# Tuning a minibinder against lactose-specific EIIA

The target is the lactose-specific EIIA component of the phosphotransferase system of Staphylococcus aureus. Its site is a helical surface mixing hydrophobic and charged side chains.

Target sequence: MNREEVQLLGFEIVAFAGDARSKFLEALTAAQAGDFAKADALIEEGNNCIAEAHRAQTSLLAKEAQGDDIAYSVTMMHGQDHLMTTILLKDLMKHLLEFYKRG

Starting 91-residue minibinder: SSPRARSKAVLEQHFALLVRLLRKKMEKYGISLKDLDELIAAMKEVLKVADNLPDDADVFTVDDEEYAKALAKVERRAKKIFRQIRRAEAQ

Predicted structure:
């Protein structure tokens, strides 16, 4: 994959991971207002966005493992950072919702 | 120049790069450029909102609600185009 192809993949990961993060934060707002049905729907939407971002990451890892020449890109590194921090937020979501359900 | 002006200039360069790369892919697969025009409009809105941030803000890390909303719109518009490209590549 050349540099431009890797850059575009990085932008794709940022876009999907960013949208997932927005969905999770909006879900917390809904949970704070007591609307847990809306919160659950938003979490599912965010999970789908993470899956899209992860698919792009996995396809790159597979190409590297096959010996393909993968160009360096700071944009790809940035996309990976966004995805990892958003996955952390995803892992916390169930615990955070539980706090709002008890209050 | 201020940290805001410097970081905004870098963001604008990245927006221009993304638009160029998306246009190339969309033209390759015969995808209408209508959604690209909408993405560009959302990017211009981000840059306009960025002008209202404090002079010492970094547009890549700033915590501002209006700015975050504008960025989220860019991400949604870009996501829509990436889905179109993925569908075309799978065909």
């Amino acid at each position: 994959m050349n540099r431009e192809e890797v850059q575009l993949l990085g932008f794709e990961i940022v876009a999907f991971a960013g949208d997932a993060r927005s969905k999770f934060l909006e879900a917390l707002t809904a949970a704070q207002a007591g609307d847990f049905a809306k919160a659950d729907a938003l979490i599912e939407e965010g999970n789908n966005c993470i899956a899209e971002a992860h698919r792009a990451q996995t396809s790159l890892l597979a190409k590297e493992a096959q010996g393909d020449d993968i160009a360096y890109s700071v944009t790809m590194m940035h996309g990976q950072d966004h995805l990892m921090t958003t996955i952390l937020l995803k892992d916390l979501m169930k615990h955070l919702l539980e706090f709002y359900k008890r209050g | 120049s201020s940290p805001r002006a410097r970081s905004k200039a870098v963001l604008e360069q990245h927006f221009a790069l993304l638009v160029r790369l998306l246009r190339k892919k969309m033209e390759k697969y015969g995808i209408s450029l209508k959604d690209l025009d909408e993405l560009i409009a959302a990017m211009k809105e981000v840059l306009k909102v960025a002008d209202n941030l404090p002079d010492d803000a970094d547009v890549f890390t700033v915590d501002d609600e209006e700015y975050a909303k504008a960025l989220a719109k860019v991400e949604r518009r870009a996501k829509k185009i990436f889905r179109q490209i993925r569908r075309a590549e799978a065909q």

Every structure and every effect on binding here comes from computation, not experiment. Each mutant is made from and compared with the incumbent, the best design so far.

## 1. L21H/F82L

Would L21H/F82L be worth keeping for binding purposes?

Result: No, predicted binding declines sharply. Binder Leu21 and Phe82 originally meet target Leu8, with Phe82 also covering Phe11, Glu12 and Ala15. The mutant cannot be placed reliably, perhaps because polar histidine and smaller leucine erode this hydrophobic patch.

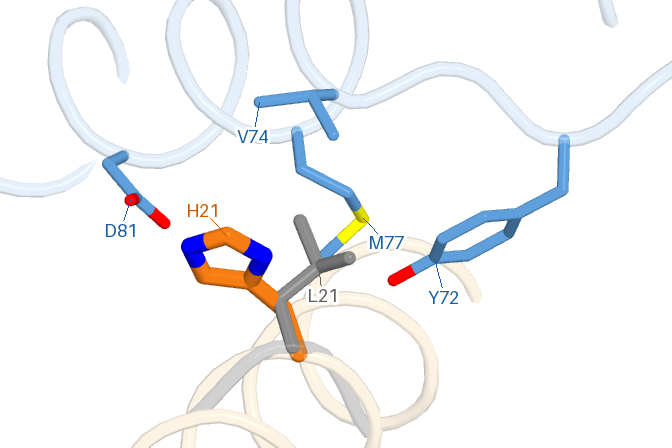
L21H, with the old binder overlaid on the new pose, shows the old side chain in gray, the new in orange, and target Tyr72, Val74, Met77 and Asp81 in blue. Here and below, any dashes link polar atoms that lie close in one sampled model; a bond that most other predictions lack is treated as absent in the text.

## 2. E75Y/R76K

Is E75Y/R76K a help, a hindrance, or neither?

Result: A predicted help, and it becomes the incumbent. Binder Tyr75 reaches target Gly18 and Asp19, where glutamate met only Gly18. Binder residue 76 merely grazes Asp19 either way. A ring may suit the surface glycine leaves open, but neither substitution is tested alone.

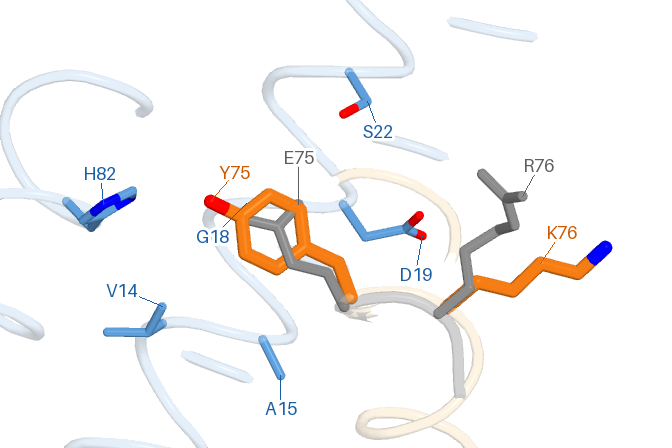
E75Y/R76K beside target Gly18 and Asp19.

## 3. Y75R/R86H

Does Y75R/R86H weaken binding?

Result: Yes, it is predicted to. Binder Arg75 hydrogen-bonds to target Ser22 but leaves Asp19. Binder His86 replaces salt bridges to target Glu12 and Glu52 with hydrogen bonds to Glu12 and Arg55, plausibly a poor trade.

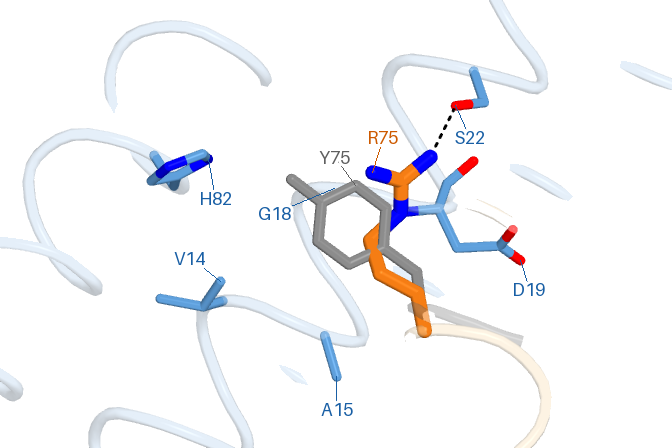
Y75R beside target Ala15, Gly18 and Ser22.

## 4. L17Y/L21I

Is this binder improved by L17Y/L21I?

Result: It appears not; modelled binding worsens. Binder Tyr17 adds a hydrogen bond to target Gln7, but binder residues 21 and 22 lose target Phe11 and Leu8, respectively. The polar gain may not repay the disturbed packing.

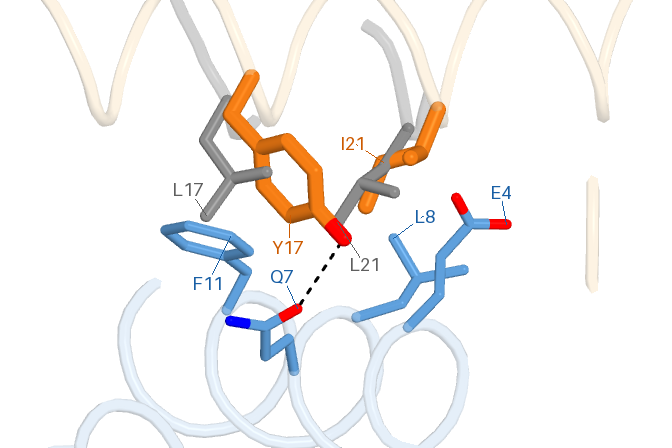
L17Y/L21I beside target Gln7, Leu8 and Phe11.

## 5. H14W/Y75S/F82H

Is binding worse or better with H14W/Y75S/F82H?

Result: Far worse in prediction, with no dependable pose. Binder Phe82 had spanned target Leu8, Phe11 and Phe16, a greasy surface probably unsuited to histidine. The bulkier Trp14 and smaller Ser75 in the binder may also contribute.

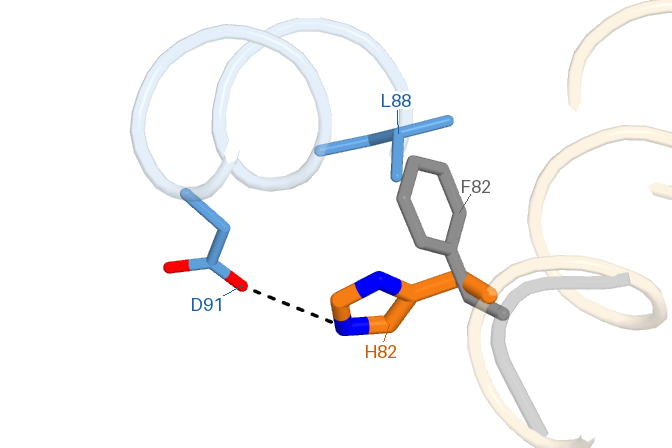
F82H, with the old binder overlaid on the new pose, beside target Leu88 and Asp91.

## 6. S32D/Y75D/K79A

If S32D/Y75D/K79A were adopted, would it be worth keeping?

Result: Not especially; predicted binding barely changes. Binder Ala79 keeps target Phe16 but gives up the Asp19 salt bridge, suggesting that bridge is dispensable. Binder Asp75 retains only target Gly18, and loop residue 32 makes no lasting contact.

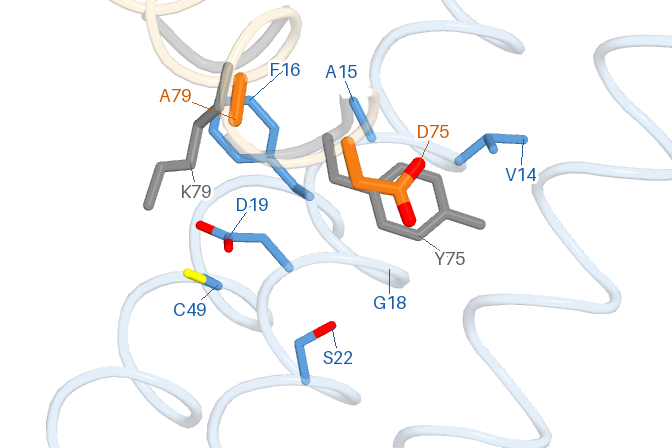
Y75D/K79A beside target Phe16, Gly18 and Asp19.

## 7. H14L/A42L/K76R

What is the verdict on H14L/A42L/K76R: help, hindrance, or neither?

Result: Neither, as modelled. Binder Leu14 meets target Phe11 as histidine did, and residue 42 stays off the interface. Binder Arg76 approaches the similarly charged target Lys23 without evident net cost.

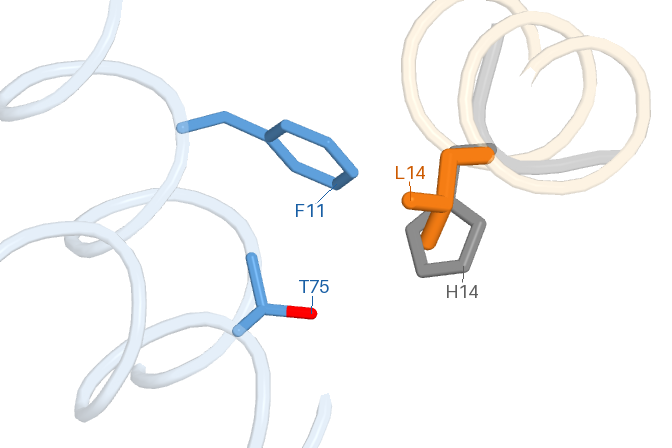
H14L beside target Phe11 and Thr75.

## 8. D56G/K76R/A78V

Does D56G/K76R/A78V weaken binding?

Result: No, computed binding looks unaffected. The binder's larger Val78 settles against target Ala15 while its Phe82 loses that contact, possibly an even exchange. Binder Arg76 only skims the target, and loop residue 56 stays clear.

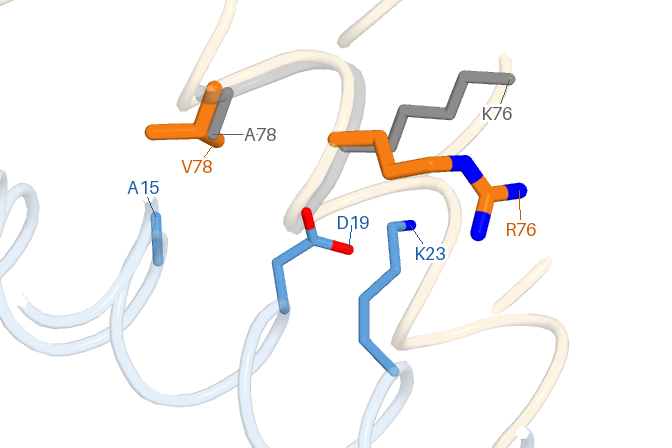
K76R/A78V beside target Ala15, Asp19 and Lys23.

## 9. Y75N/R83N

Is the binder improved by Y75N/R83N?

Result: It appears not; the prediction hardly moves. Binder Asn75 keeps target Gly18 and trades Asp19 for Ala15. Shortening binder Arg83 removes its salt bridge to target Glu52 and most contact with Phe16, so neither seems essential.

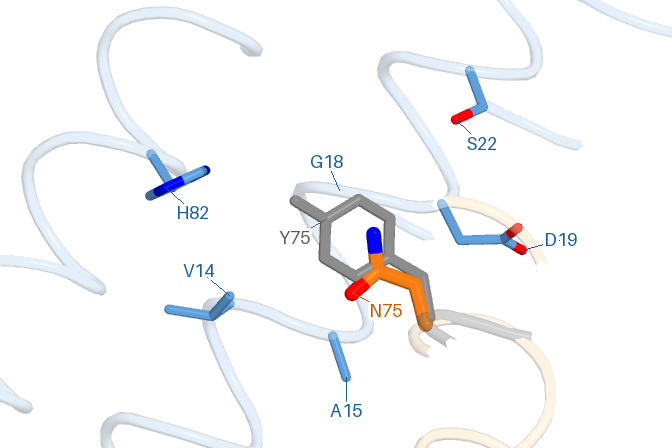
Y75N beside target Ala15, Gly18 and Asp19.

## 10. V59E/Y75R/K79R

Is binding worse or better with V59E/Y75R/K79R?

Result: Worse, as predicted by the model. Binder Arg79 preserves the salt bridge to target Asp19, Arg75 again bonds to target Ser22, and loop residue 59 stays clear. These contacts do not readily explain the decline.

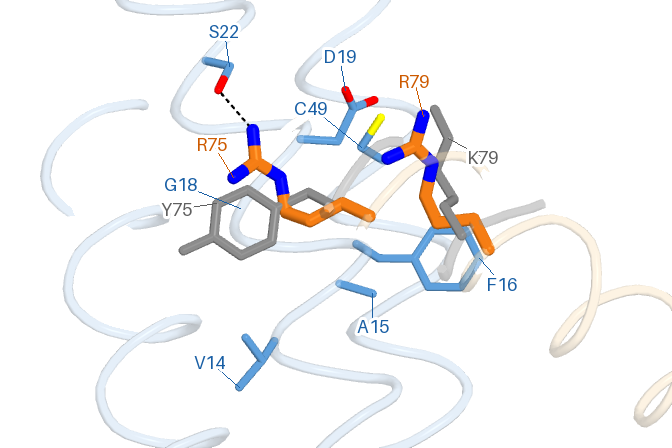
Y75R/K79R beside target Phe16, Asp19 and Ser22.

## 11. L17N/L21M/K79I

Would L17N/L21M/K79I be worth keeping?

Result: Not especially; expected binding is about the same. Binder Asn17 lets go of target Phe11, while flexible, hydrophobic Met21 preserves leucine's contacts with target Glu4, Leu8 and Phe11. Binder Ile79 rests on target Ala15, Phe16 and Asp19 without a salt bridge.

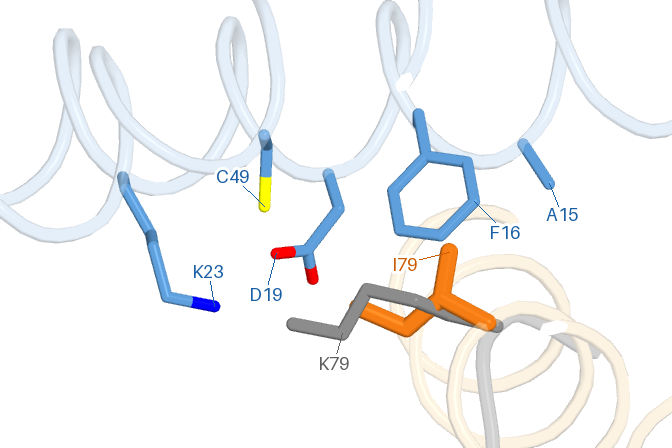
K79I beside target Ala15, Phe16 and Asp19.

## 12. P3R/K34S/K79A

Is P3R/K34S/K79A a help, a hindrance, or neither?

Result: A slight predicted help, and all three substitutions carry forward. Binder Ala79 keeps target Phe16, shedding contacts with Asp19 and Cys49 along with lysine's unfavorable approach to target Lys23. Relieved repulsion may contribute, though so may binder residues 3 and 34, which lack steady contacts.

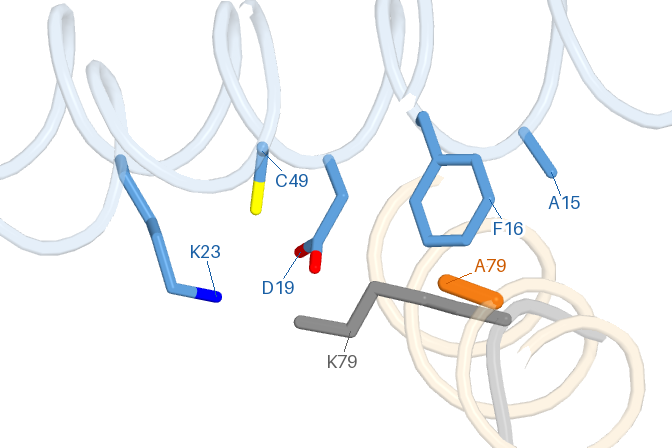
K79A beside target Phe16, Asp19 and Lys23.

## 13. H14L/L18Y/E27K

Does H14L/L18Y/E27K weaken binding?

Result: No, it slightly strengthens predicted binding and becomes the incumbent. Binder Tyr18 keeps leucine's contact with target Phe11 and adds packing and a hydrogen bond at target Thr75. A hydroxyl-bearing ring plausibly suits that aromatic and polar pair. Binder Leu14 only brushes Thr75, and residue 27 stays clear.

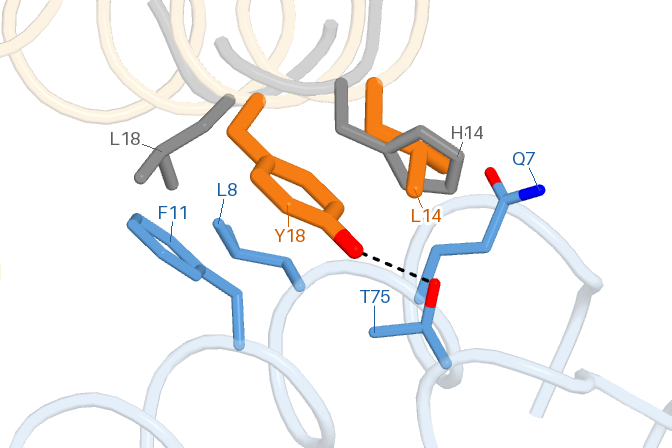
H14L/L18Y beside target Phe11 and Thr75.

## 14. D63F/Y75E

Is the binder improved by D63F/Y75E?

Result: It appears not; modelled binding holds steady. Binder Glu75 retains target Ala15 and Gly18 but loses Val14 and Asp19, while loop residue 63 remains off the interface. This cautions against crediting tyrosine alone for mutant 2.

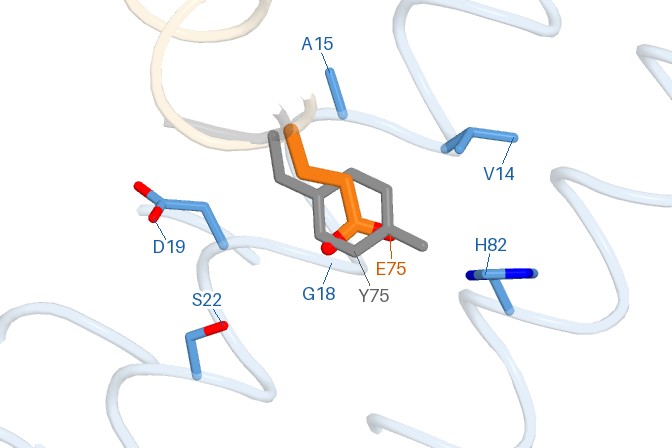
Y75E beside target Val14, Ala15, Gly18 and Asp19.

## 15. Y18L/V19A

Is binding worse or better with Y18L/V19A?

Result: Slightly worse in prediction. Binder Leu18 still meets target Phe11 but loses Thr75, hydrogen bond included. Since binder residue 19 has no lasting target contact, the missing tyrosine is the likelier cause.

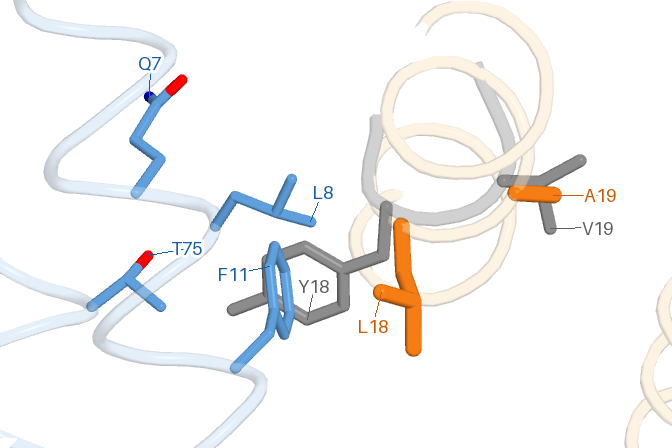
Y18L/V19A beside target Phe11 and Thr75.

## 16. Y18L/A42E/A79R

If Y18L/A42E/A79R were adopted, would it be worth keeping?

Result: No, computed binding falls steeply. Binder Leu18 again forfeits target Thr75. Binder Arg79 regains a salt bridge to target Asp19 but approaches Lys23, so its bulk and charge may compound the loss. An indirect effect from binder Glu42, off the interface, remains possible.

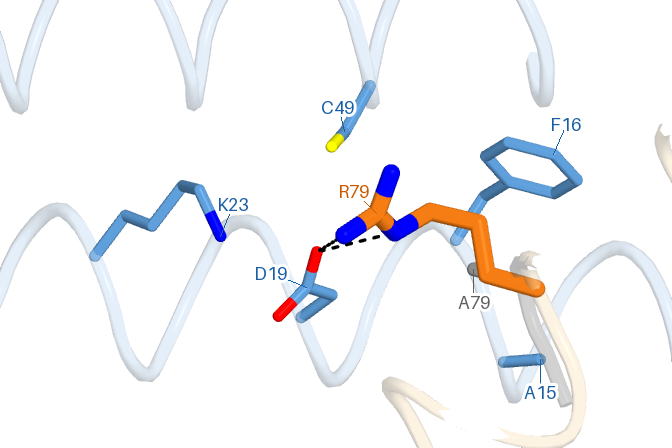
A79R beside target Phe16, Asp19 and Lys23.

## 17. Y18L/L21Q/Y75R

What is the verdict on Y18L/L21Q/Y75R: help, hindrance, or neither?

Result: A large predicted hindrance. Binder Leu18 loses target Thr75, and Arg75 keeps only target Gly18. Binder Gln21 hydrogen-bonds to the backbone of target Glu4 but sets a polar group beside Leu8. Poorer packing at several places probably adds up.

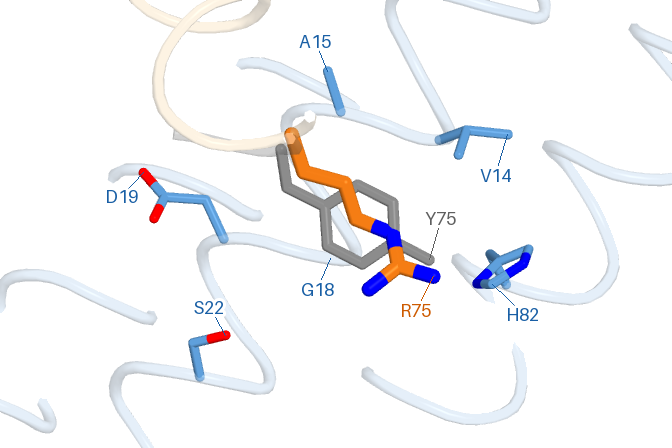
Y75R beside target Val14, Ala15, Gly18 and Asp19.

## 18. K25I/Y75I/R86H

Does K25I/Y75I/R86H weaken binding?

Result: Yes, greatly, according to the prediction. Binder Ile25 loses target Leu8, while Ile75 keeps most of tyrosine's contacts. Binder His86, shorter than arginine and mostly neutral, only hydrogen-bonds to target Glu12. As in mutant 3, the lost salt bridges to Glu12 and Glu52 are likely contributors.

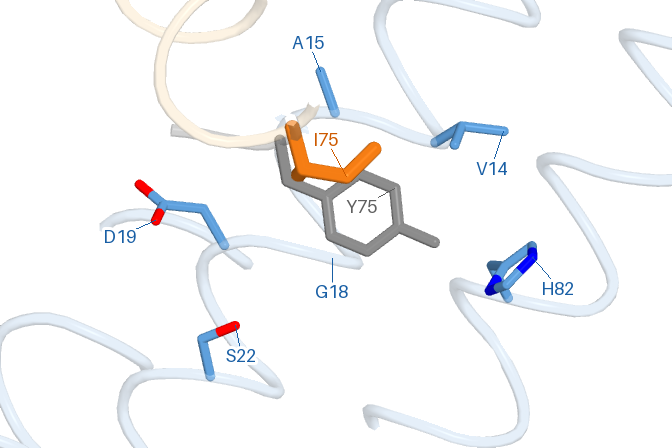
Y75I beside target Ala15, Gly18 and Asp19.

## What this target wants

The best design is mutant 13, carrying P3R/H14L/L18Y/E27K/K34S/E75Y/R76K/K79A. It is predicted to bind far better than the start, with a confidently modelled interface.

Final sequence: SSRRARSKAVLEQLFALYVRLLRKKMKKYGISLSDLDELIAAMKEVLKVADNLPDDADVFTVDDEEYAKALAKVYKRAAKIFRQIRRAEAQ

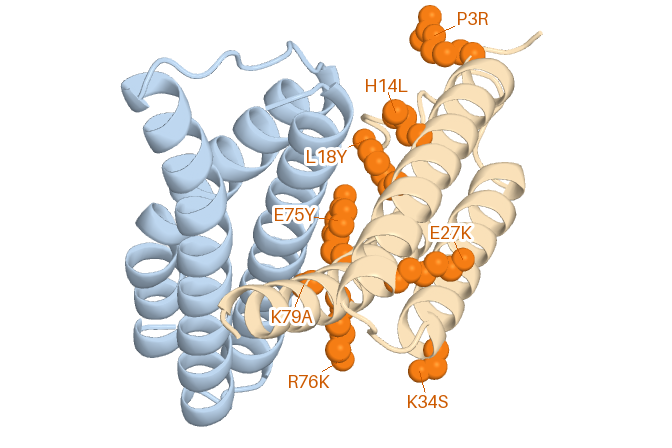
The final complex, with the target pale blue, the binder pale orange and side chains that differ from the start as orange spheres.

The predictions favor hydrophobic coverage of target Leu8, Phe11 and Phe16 by the binder's first and third helices. Binder Phe82 spans that patch, supported by Leu22 and by leucine or methionine at 21. At its edges, they favor binder Tyr18 reaching target Thr75, and binder Arg86 pairing with target Glu12 and Glu52. Binder Lys24 and Arg83 add salt bridges that appear dispensable.

Binder position 79 seems to need no more than alanine. Tyrosine fits at 75, although glutamate, aspartate and asparagine are tolerated in the combinations tried.

Because substitutions always come in groups, individual blame is uncertain. Still, the predictions argue against arginine at binder positions 75 or 79, histidine at 86, a return to leucine at 18, histidine, glutamine or isoleucine at 21, and leucine or histidine at 82.